Designing a helical minibinder against a Panacibacter DUF4251 protein

How does a helix hold on to a sheet covered in polar side chains? The target, a DUF4251 domain-containing protein from Panacibacter, offers strands that mix tyrosines with charged and hydrogen-bonding groups, bordered by loops. A binder has to cover the nonpolar patches while repaying the polar groups for the water they lose. Every structure and binding change here is a computational prediction, with nothing observed in an experiment.

The target sequence: MKTNLSFAIILLVCLPFSNYAQDNAVDTTNLTPLAKMLLNHTYQFTATYVQPMSGRQKNVTGDNYTFKVDKDLVEADLPYFGKSTSAPIGTTDVGMKFTSKDFAYNSQTLTKSREQIIIKPKDVSDIQEIYLIVYPGGTADLRITSNSRQTISYQGNITALKPVK

The starting binder, 67 residues in two helices: QNQQFEELLDELEELARDFLNFILRMQERLDRQAPQLGPEERIRIQQQINNLFLMYWMMEDFIRAQQ

A model of the two together, with the target as the first chain:
């Protein structure tokens, strides 16, 4: 019985998507270093925790798992724990690793200075969307949807981009 | 004044949990049925489930921002 009411409320929460078009006349002289990195599309997410769709969260602090945005390049080098909808030969987890040079990038500033970023690769067939939310202190949540594997979430921090060749 | 808003947030949190449980049941069903589906149909269904997860995450982020 609650299911139909649930869908109606969910649609209301999704309405903010229509606000993606923003004027480029933003004054950038007083932005924080974090805001400048996000605006310039030059930043790195470093994972500290991995949350599979089902199962326990895993601490990966110090393992140098990253998601990098460098203008027209996106690179993921992240762990993966979860099930595949295609059962590949071999059970070894190969991680969440990909590079994209052709993607849609949409960002929106939310209340309390959070930044919502949605990236849709066009040249990585297994990856549907990358959903990143960045908090004003530099912590962030990163969620990745895949066409062939269960979705996965990461917690971590945004820092200055280390050079990508 | 804020008590009515907090009660609506509590209801929204419950709704979000129910929605997540629904999505997880849909994913489990697809995982069970995947060997019997063509690859294109499996991907199409997975993409729809993924869209539901995106809606859930936006809902979760909205709730968290109100706290």
């Amino acid at each position: 019985m609650k299911t139909n009411l649930s869908f109606a409320i969910i649609l209301l929460v999704c309405l903010p998507f229509s606000n993606y078009a923003q004027d480029n006349a933003v004054d950038t002289t007083n932005l924080t270093p974090l805001a400048k990195m996000l605006l310039n599309h030059t930043y790195q997410f470093t994972a500290t925790y991995v949350q599979p769709m089902s199962g326990r969260q895993k601490n990966v602090t110090g393992d140098n798992y990253t998601f990098k945005v460098d203008k027209d390049l996106v690179e993921a080098d992240l762990p993966y724990f979860g099930k595949s909808t295609s059962a590949p030969i071999g059970t070894t987890d190969v991680g969440m690793k990909f590079t994209s040079k052709d993607f849609a990038y949409n960002s929106q500033t939310l209340t309390k200075s959070r930044e919502q970023i949605i990236i849709k690769p066009k040249d990585v067939s297994d990856i549907q969307e990358i959903y990143l939310i960045v908090y004003p202190g530099g912590t962030a949540d990163l969620r990745i949807t895949s066409n062939s594997r269960q979705t996965i979430s990461y917690q971590g921090n945004i820092t200055a981009l280390k050079p990508v060749k | 004044q804020n008590q009515q808003f907090e009660e609506l947030l509590d209801e929204l949190e419950e709704l979000a949990r129910d929605f997540l449980n629904f999505i997880l049941r849909m994913q489990e069903r697809l995982d069970r049925q995947a060997p019997q589906l063509g690859p294109e149909e499996r991907i199409r269904i997975q993409q729809q489930i993924n869209n539901l997860f995106l809606m859930y995450w936006m809902m979760e982020d909205f709730i968290r921002a109100q706290q």

Each mutant is compared with the parent sequence, meaning the best design so far. Substituted residues always belong to the binder, and the partners they touch belong to the target.

1. Do Leu15 to Glu, Gln27 to Arg, Phe53 to Arg and Trp57 to Phe do anything to binding? Leu15 has no stable partner, Gln27 and Phe53 touch the target's Met53, and Phe53 also meets Thr151. Trp57 covers Tyr131, Arg143, Thr145 and Thr151. Yes, predicted binding weakens greatly, and the parent stays. No reliable pose emerges. Arginines beside the target's methionine plausibly put charge where nonpolar contact is needed.

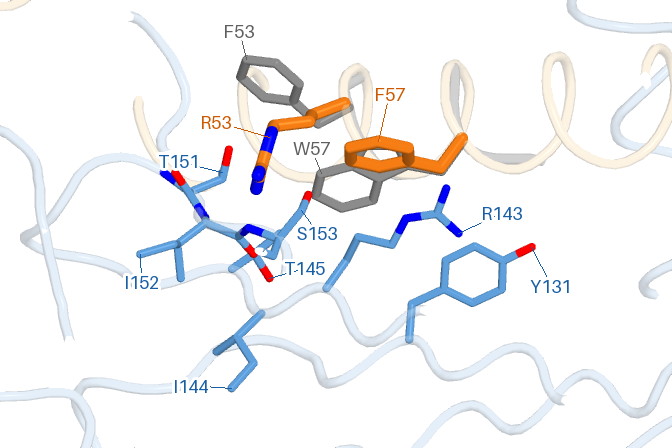
Trp57 to Phe and Phe53 to Arg, overlaid on the parent's pose near target Tyr131, Arg143 and Thr151, with old side chains gray, new ones orange and target residues blue. Each close-up shows one of several predicted models, with close polar atoms joined by dashes; only those that persist from model to model count as bonds in the text.

2. Is Gln46 to Arg with Phe53 to Met enhancing, neutral or detrimental? In the binder's second helix, Gln46 rests against Asn147, and Phe53 against Met53 and Thr151. The prediction is strongly detrimental, with the binder's placement uncertain. Methionine is nonpolar, but its flexible chain may be a poor stand-in for a flat ring.

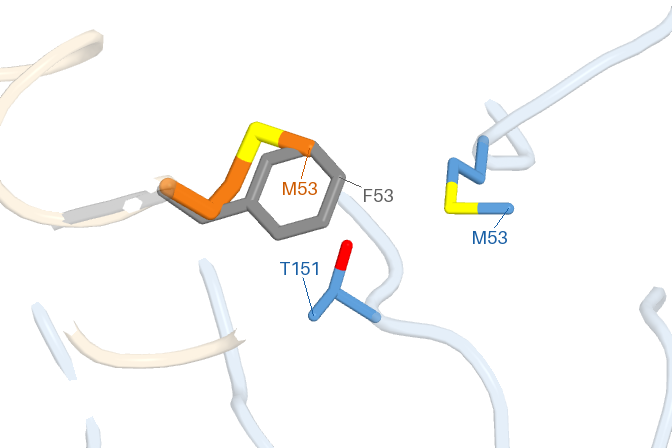
Phe53 to Met, overlaid on the parent's pose beside target Met53 and Thr151.

3. True or false: Leu24 to Ile with Asn50 to Gln costs binding? Leu24 touches the target's Met53. Asn50 lies against Thr145 and hydrogen-bonds to Gln128 and the Ser146 backbone. True, a large loss is predicted, and no pose is dependable. Hydrogen bonds demand exact distances, so glutamine's extra carbon may push the amide past its partners.

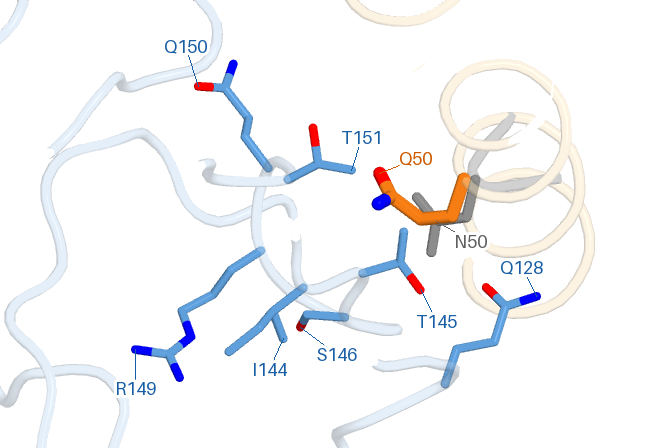
Asn50 to Gln, overlaid on the parent's pose among target Gln128, Thr145 and Ser146.

4. Which is predicted to bind more strongly, the parent or a mutant with Gln27 to Leu, Arg42 to Ser, Ile43 to Ser and Asp61 to Leu? The first three touch Met53, Thr85 and Asn147, respectively. Asp61 forms a salt bridge with Arg143 and hydrogen bonds with Tyr131 and Arg114. The parent is predicted to win by far, and the mutant finds no settled position. Leucine cannot replace the carboxylate's polar bonds, a likely cost, and the serines offer less surface.

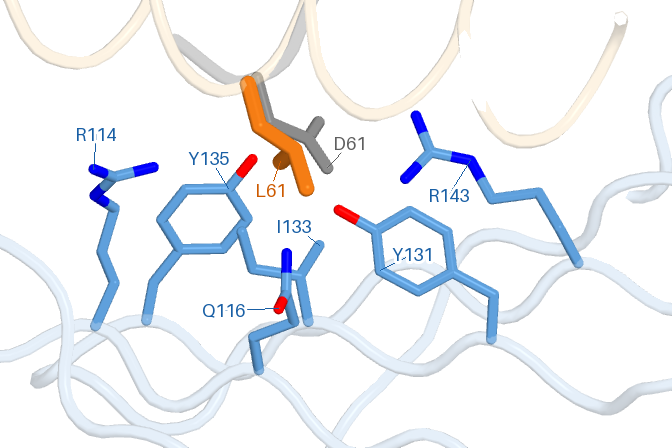
Asp61 to Leu, overlaid on the parent's pose near target Arg114, Tyr131 and Arg143.

5. Would skipping the mutant with Leu15 to Gln, Ile43 to Val, Phe53 to Met and Trp57 to Phe mean missing a better binder? Leu15 has no partner, Ile43 meets Asn147, and the two rings span the patch from Met53 to Tyr131. No, computed binding falls steeply. Val43 only grazes Asn147, the binder's new methionine misses Thr151, Phe57 misses Tyr131 and Thr145, and Asn50 bonds to Thr151 in place of Gln128. Shrinking several side chains together probably loosens the fit.

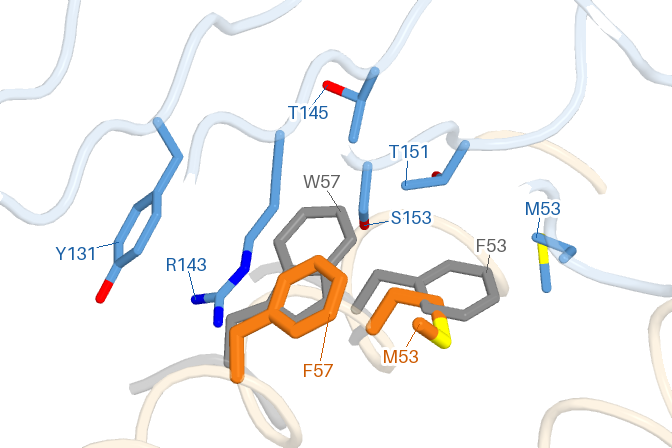
Trp57 to Phe and Phe53 to Met near target Met53, Tyr131, Arg143 and Thr151.

6. Is the mutant with Leu12 to Asn, Phe19 to Met, Phe22 to Tyr and Glu60 to Arg a poorer binder? Only Glu60 has a lasting contact, a salt bridge with Arg143. Yes, it is predicted to be much poorer, with no trustworthy pose. The charge reversal probably turns attraction into repulsion, though the first-helix substitutions could also disturb the fold.

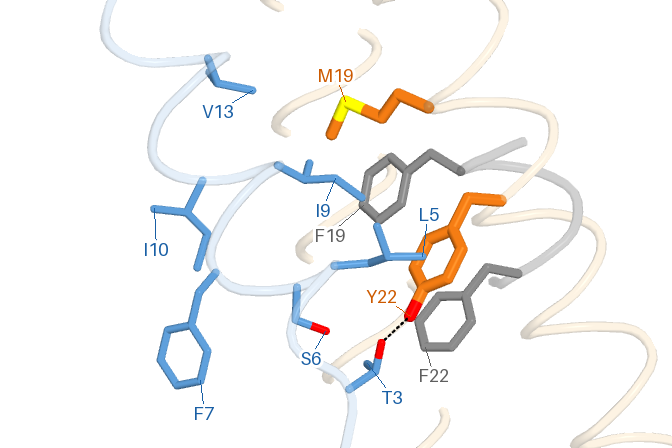
Phe22 to Tyr and Phe19 to Met, shown with target Ser6, Phe7, Ile9 and Ile10.

7. Do Leu12 to Glu and Phe53 to Val change binding at all? Leu12 has no regular partner, while Phe53 touches the target's Met53 and Thr151. Yes, modelled binding drops sharply. Valine keeps those partners, but Asn50 loses its bond to Gln128, and Gln46 shifts from Asn147 to Arg149. The smaller side chain may let the helix slip, and the new glutamate may weaken the fold.

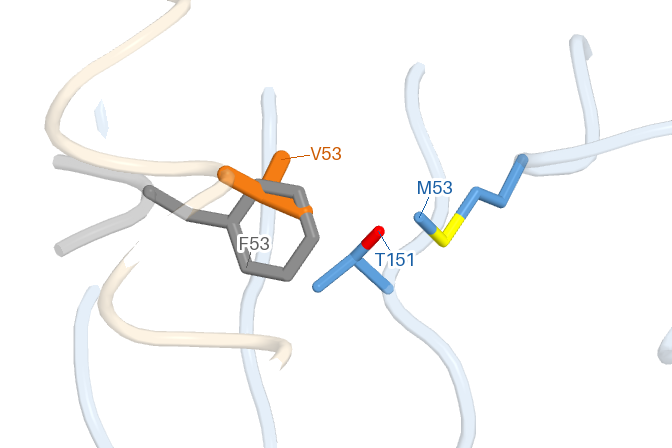
Phe53 to Val beside target Met53 and Thr151.

8. How would you classify Asn50 to Asp, Phe53 to Arg, Glu60 to Asp and Phe62 to Val together? Asn50 bonds to Gln128 and Ser146, Phe53 meets Met53, Glu60 pairs with Arg143, and Phe62 has no fixed partner. They are predicted to be severely detrimental, leaving the pose unresolved. Aspartate lacks asparagine's hydrogen-bond donor and glutamate's reach, and either could compound the loss of the ring at 53.

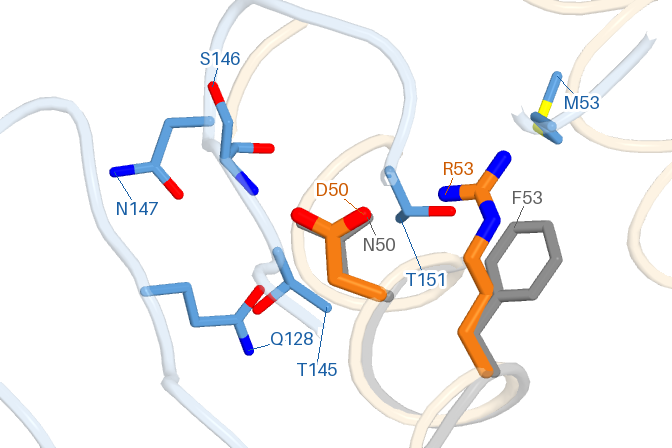
Phe53 to Arg and Asn50 to Asp, overlaid on the parent's pose near target Met53, Gln128 and Ser146.

9. True or false: Asp31 to Asn with Met55 to Phe gives up some binding? Asp31, in the first helix, hydrogen-bonds to Gln150, and Met55 makes no persistent contact. True, the expected loss is large, and the binder cannot be placed reliably. Asparagine could still make a hydrogen bond, so the contacts do not explain this result.

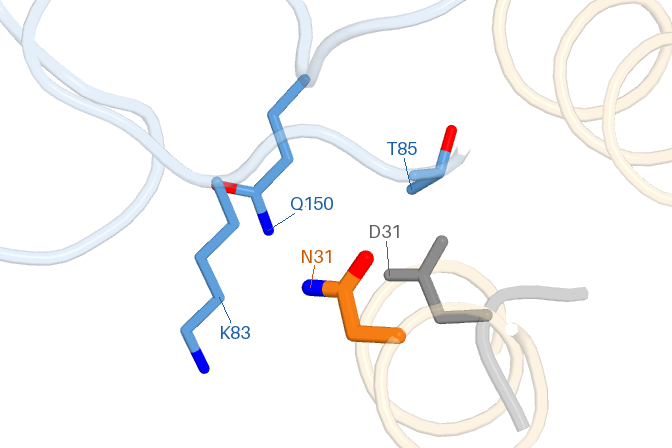
Asp31 to Asn near target Lys83, Thr85 and Gln150.

10. How does Phe62 to Leu with Ala65 to Phe rank against the parent? Phe62 has no stable partner. Ala65, near the binder's end, rests against Arg114 and makes a backbone hydrogen bond to Lys112. The parent is predicted to bind far more strongly, and the mutant's pose is uncertain. A ring may not fit where a methyl group sits so close.

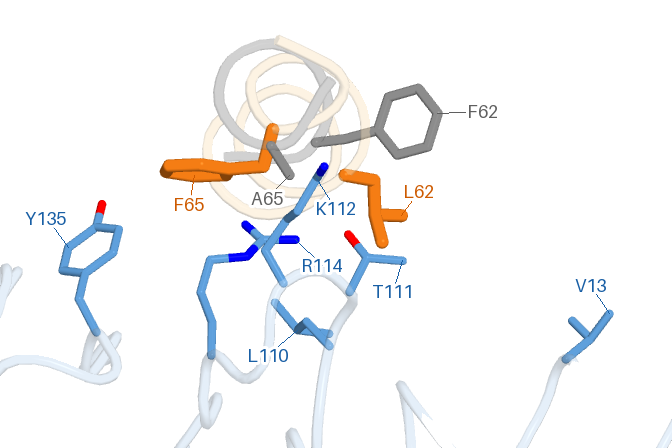
Ala65 to Phe and Phe62 to Leu near target Lys112, Arg114 and Tyr135.

11. Would passing over Leu15 to Asp, Pro35 to Gln, Trp57 to Phe and Ala65 to Glu forfeit a better binder? Leu15 and Pro35 lack partners, Trp57 covers the patch around Tyr131, and Ala65 meets Lys112 and Arg114. No, predicted binding declines heavily. Asp15 bonds to Ser6, and Phe57 reaches the target's Met53, but the backbone bonds from positions 65 and 61 to Lys112 and Arg114 disappear. Despite its complementary charge, glutamate may unseat the helix end.

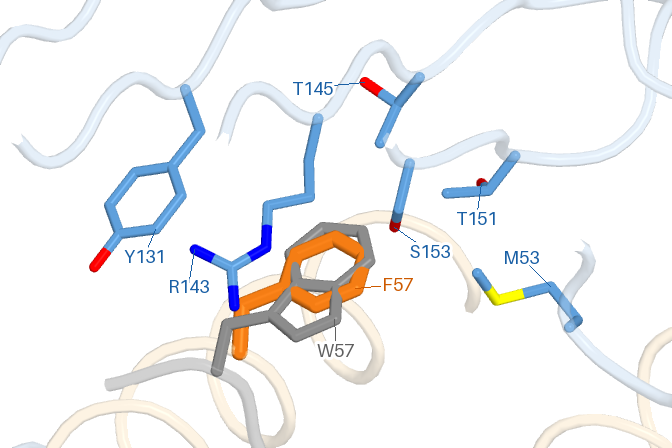
Trp57 to Phe among target Met53, Tyr131, Arg143 and Thr151.

12. Does Leu15 to Asn with Asn50 to Ser make a poorer binder? Leu15 has no steady partner, while Asn50 links Gln128 to the Ser146 backbone. Yes, it is predicted to be far poorer and has no convincing pose. Serine is probably too short to span those partners. Longer, charged and shorter replacements at 50 have now all accompanied losses.

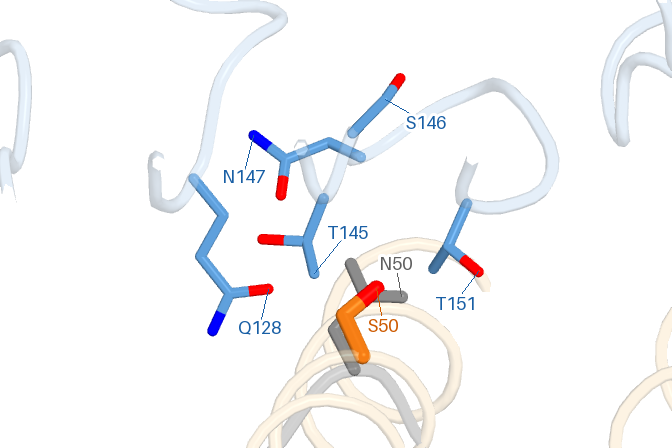
Asn50 to Ser, overlaid on the parent's pose near target Gln128, Thr145 and Ser146.

13. Do Trp57 to Phe and Arg64 to Lys do anything to binding? Trp57 covers Tyr131, Arg143, Thr145 and Thr151. Arg64 hydrogen-bonds to Tyr135 and pairs with Asp141, close to the like-charged Arg143. Yes, predicted binding strengthens, and this mutant becomes the parent sequence. Phe57 trades Thr145 for the target's Met53, and Asn50 gains a bond to Thr151. Lys64 keeps the salt bridge and lies against Tyr135 without crowding Arg143. Reduced repulsion may help, but the credit cannot be divided, and Phe57 makes these same contacts in mutant 11.

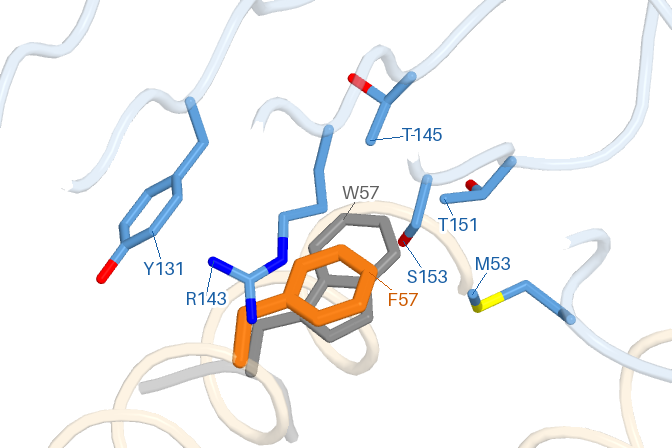
Trp57 to Phe, shown with target Met53, Tyr131, Arg143 and Thr145.

14. Are Ile43 to Leu, Asp61 to Asn, Phe62 to Tyr and Gln66 to Thr enhancing, neutral or detrimental? Ile43 meets Asn147, Asp61 bonds to Tyr131 and Arg143, and Phe62 and Gln66 brush Arg114 and Lys112. They are computed to be highly detrimental, with no dependable pose. Asparagine keeps aspartate's shape but cannot form a salt bridge, suggesting, as in mutant 4, that this charge matters.

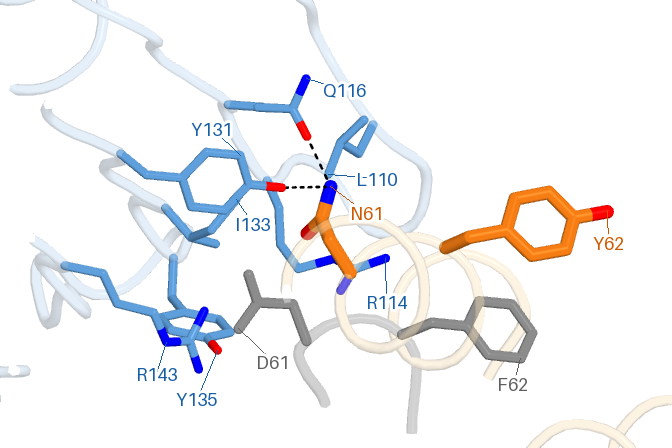
Asp61 to Asn and Phe62 to Tyr near target Arg114, Tyr131 and Arg143.

15. True or false: Phe22 to Gln, Asp31 to Tyr, Ile43 to Tyr and Leu54 to Tyr cost binding? Phe22 has no partner, Asp31 bonds to Gln150, Ile43 touches Asn147, and Leu54 nestles among Glu129, Tyr131 and Thr145. True, a major loss is predicted, and the placement is unclear. The bulky tyrosines may hold the surfaces apart.

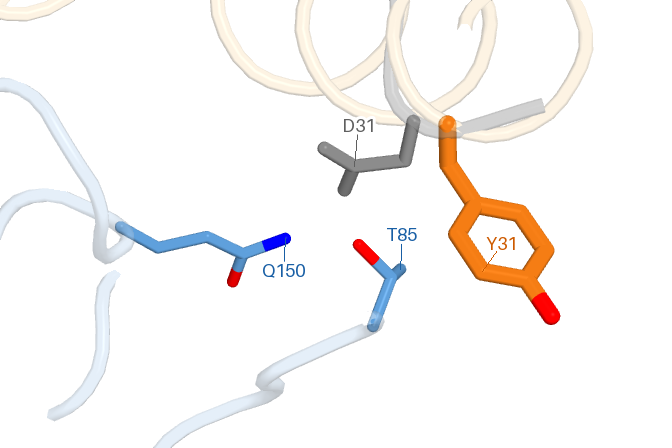
Asp31 to Tyr, overlaid on the parent's pose beside target Thr85 and Gln150.

16. Which is expected to be stronger, the parent or a mutant with Gln27 to Arg, Arg42 to Tyr, Leu54 to Gln and Glu60 to Asp? Gln27 now touches Gln150, Arg42 skims Asn147 and Ser148, Leu54 meets Tyr131, and Glu60 pairs with Arg143. The parent is far stronger in the model, which cannot settle the mutant's pose. Burying an amide at 54 and shortening the acid at 60 are both plausible costs.

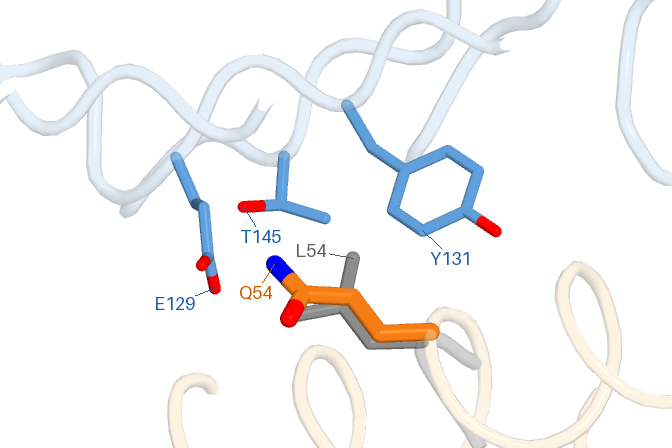
Leu54 to Gln, overlaid on the parent's pose among target Glu129, Tyr131 and Thr145.

17. Would leaving out Leu15 to Asp, Leu54 to Pro, Lys64 to Val and Ala65 to Lys mean missing a better binder? Leu15 lacks a partner, Leu54 meets Tyr131, Lys64 pairs with Asp141, and Ala65 touches Lys112 and Arg114. No, expected binding is much weaker, without a credible pose. Proline probably disrupts the helix, valine cannot keep the salt bridge, and Lys65 would face positive charges.

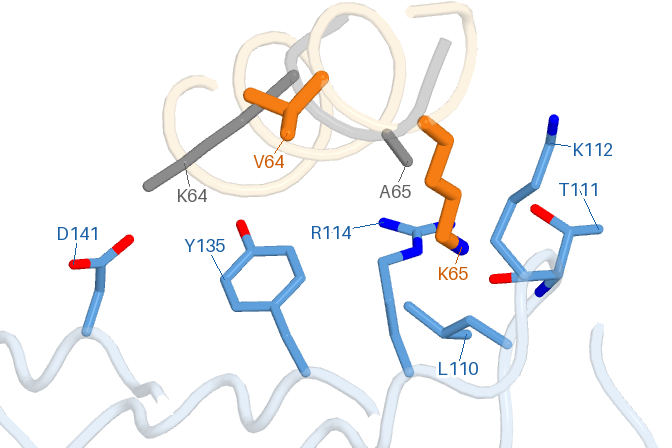
Ala65 to Lys and Lys64 to Val, overlaid on the parent's pose near target Lys112, Arg114 and Asp141.

18. Is the mutant with Leu15 to Gln, Leu30 to His, Asp31 to Leu and Gln47 to Arg a poorer binder? Neither leucine has a lasting contact, Asp31 bonds to Gln150, and Gln47 touches Gln128 and bonds to Asn147. No, it is predicted to bind better, and it becomes the parent sequence. Leu31 lies against Lys83, Thr85 and Gln150, while the binder's Ala34 reaches Thr85 and His30 grazes it. Arg47 keeps glutamine's contacts and fits more closely against Asn147, and Gln15 remains unpartnered. Broader coverage of the loops probably outweighs the lost hydrogen bond, though no substitution is tested alone.

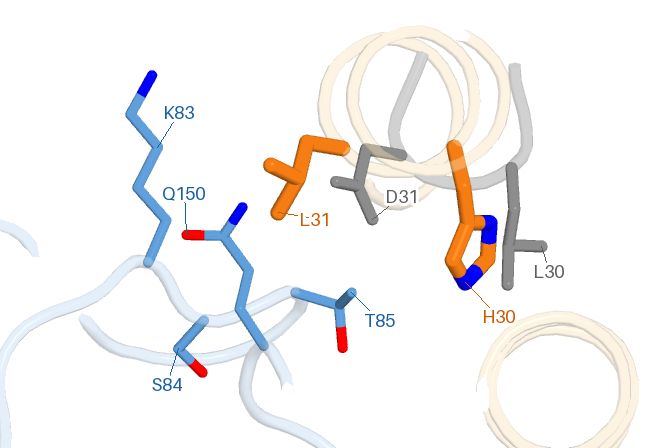
Asp31 to Leu and Leu30 to His near target Lys83, Thr85 and Gln150.

The best design carries the substitutions of mutants 13 and 18. It has a confidently modelled interface and is predicted to bind far better than the start.

Its sequence: QNQQFEELLDELEEQARDFLNFILRMQERHLRQAPQLGPEERIRIQRQINNLFLMYFMMEDFIKAQQ

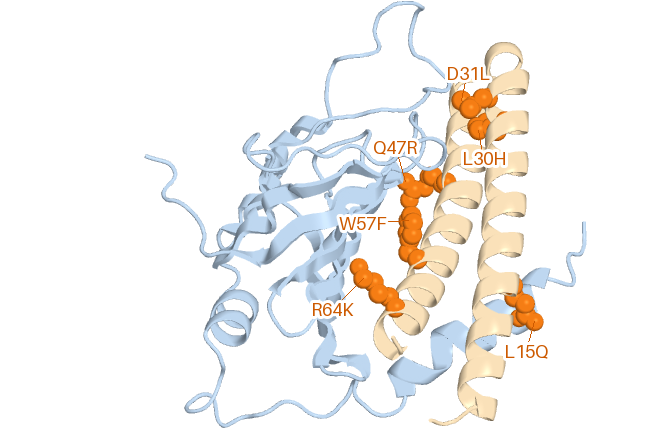
The whole final complex, with the target pale blue, the binder pale orange and side chains that differ from the start as orange spheres.

What does this target want? Every mutant combines substitutions, so the lessons for single positions are inferences. The predictions favor a second helix with a nonpolar center: Phe53, Leu54 and Phe57 over the target's Met53, Tyr131 and Thr151. On one side, they favor an amide of just the right length, Asn50, bonding to Gln128, Ser146 and Thr151. On the other, they favor matched charges, with Glu60 and Asp61 facing the target's Arg143 and Lys64 facing its Asp141, followed by a small Ala65. At the loops, they favor Leu31 against the target's Thr85 and Arg47 along its Asn147.

The predictions disfavor losing the ring at binder position 53, altering the amide at 50, putting a polar residue or proline at 54, shortening or removing the acidic side chains at 60 and 61, and adding bulk at 65.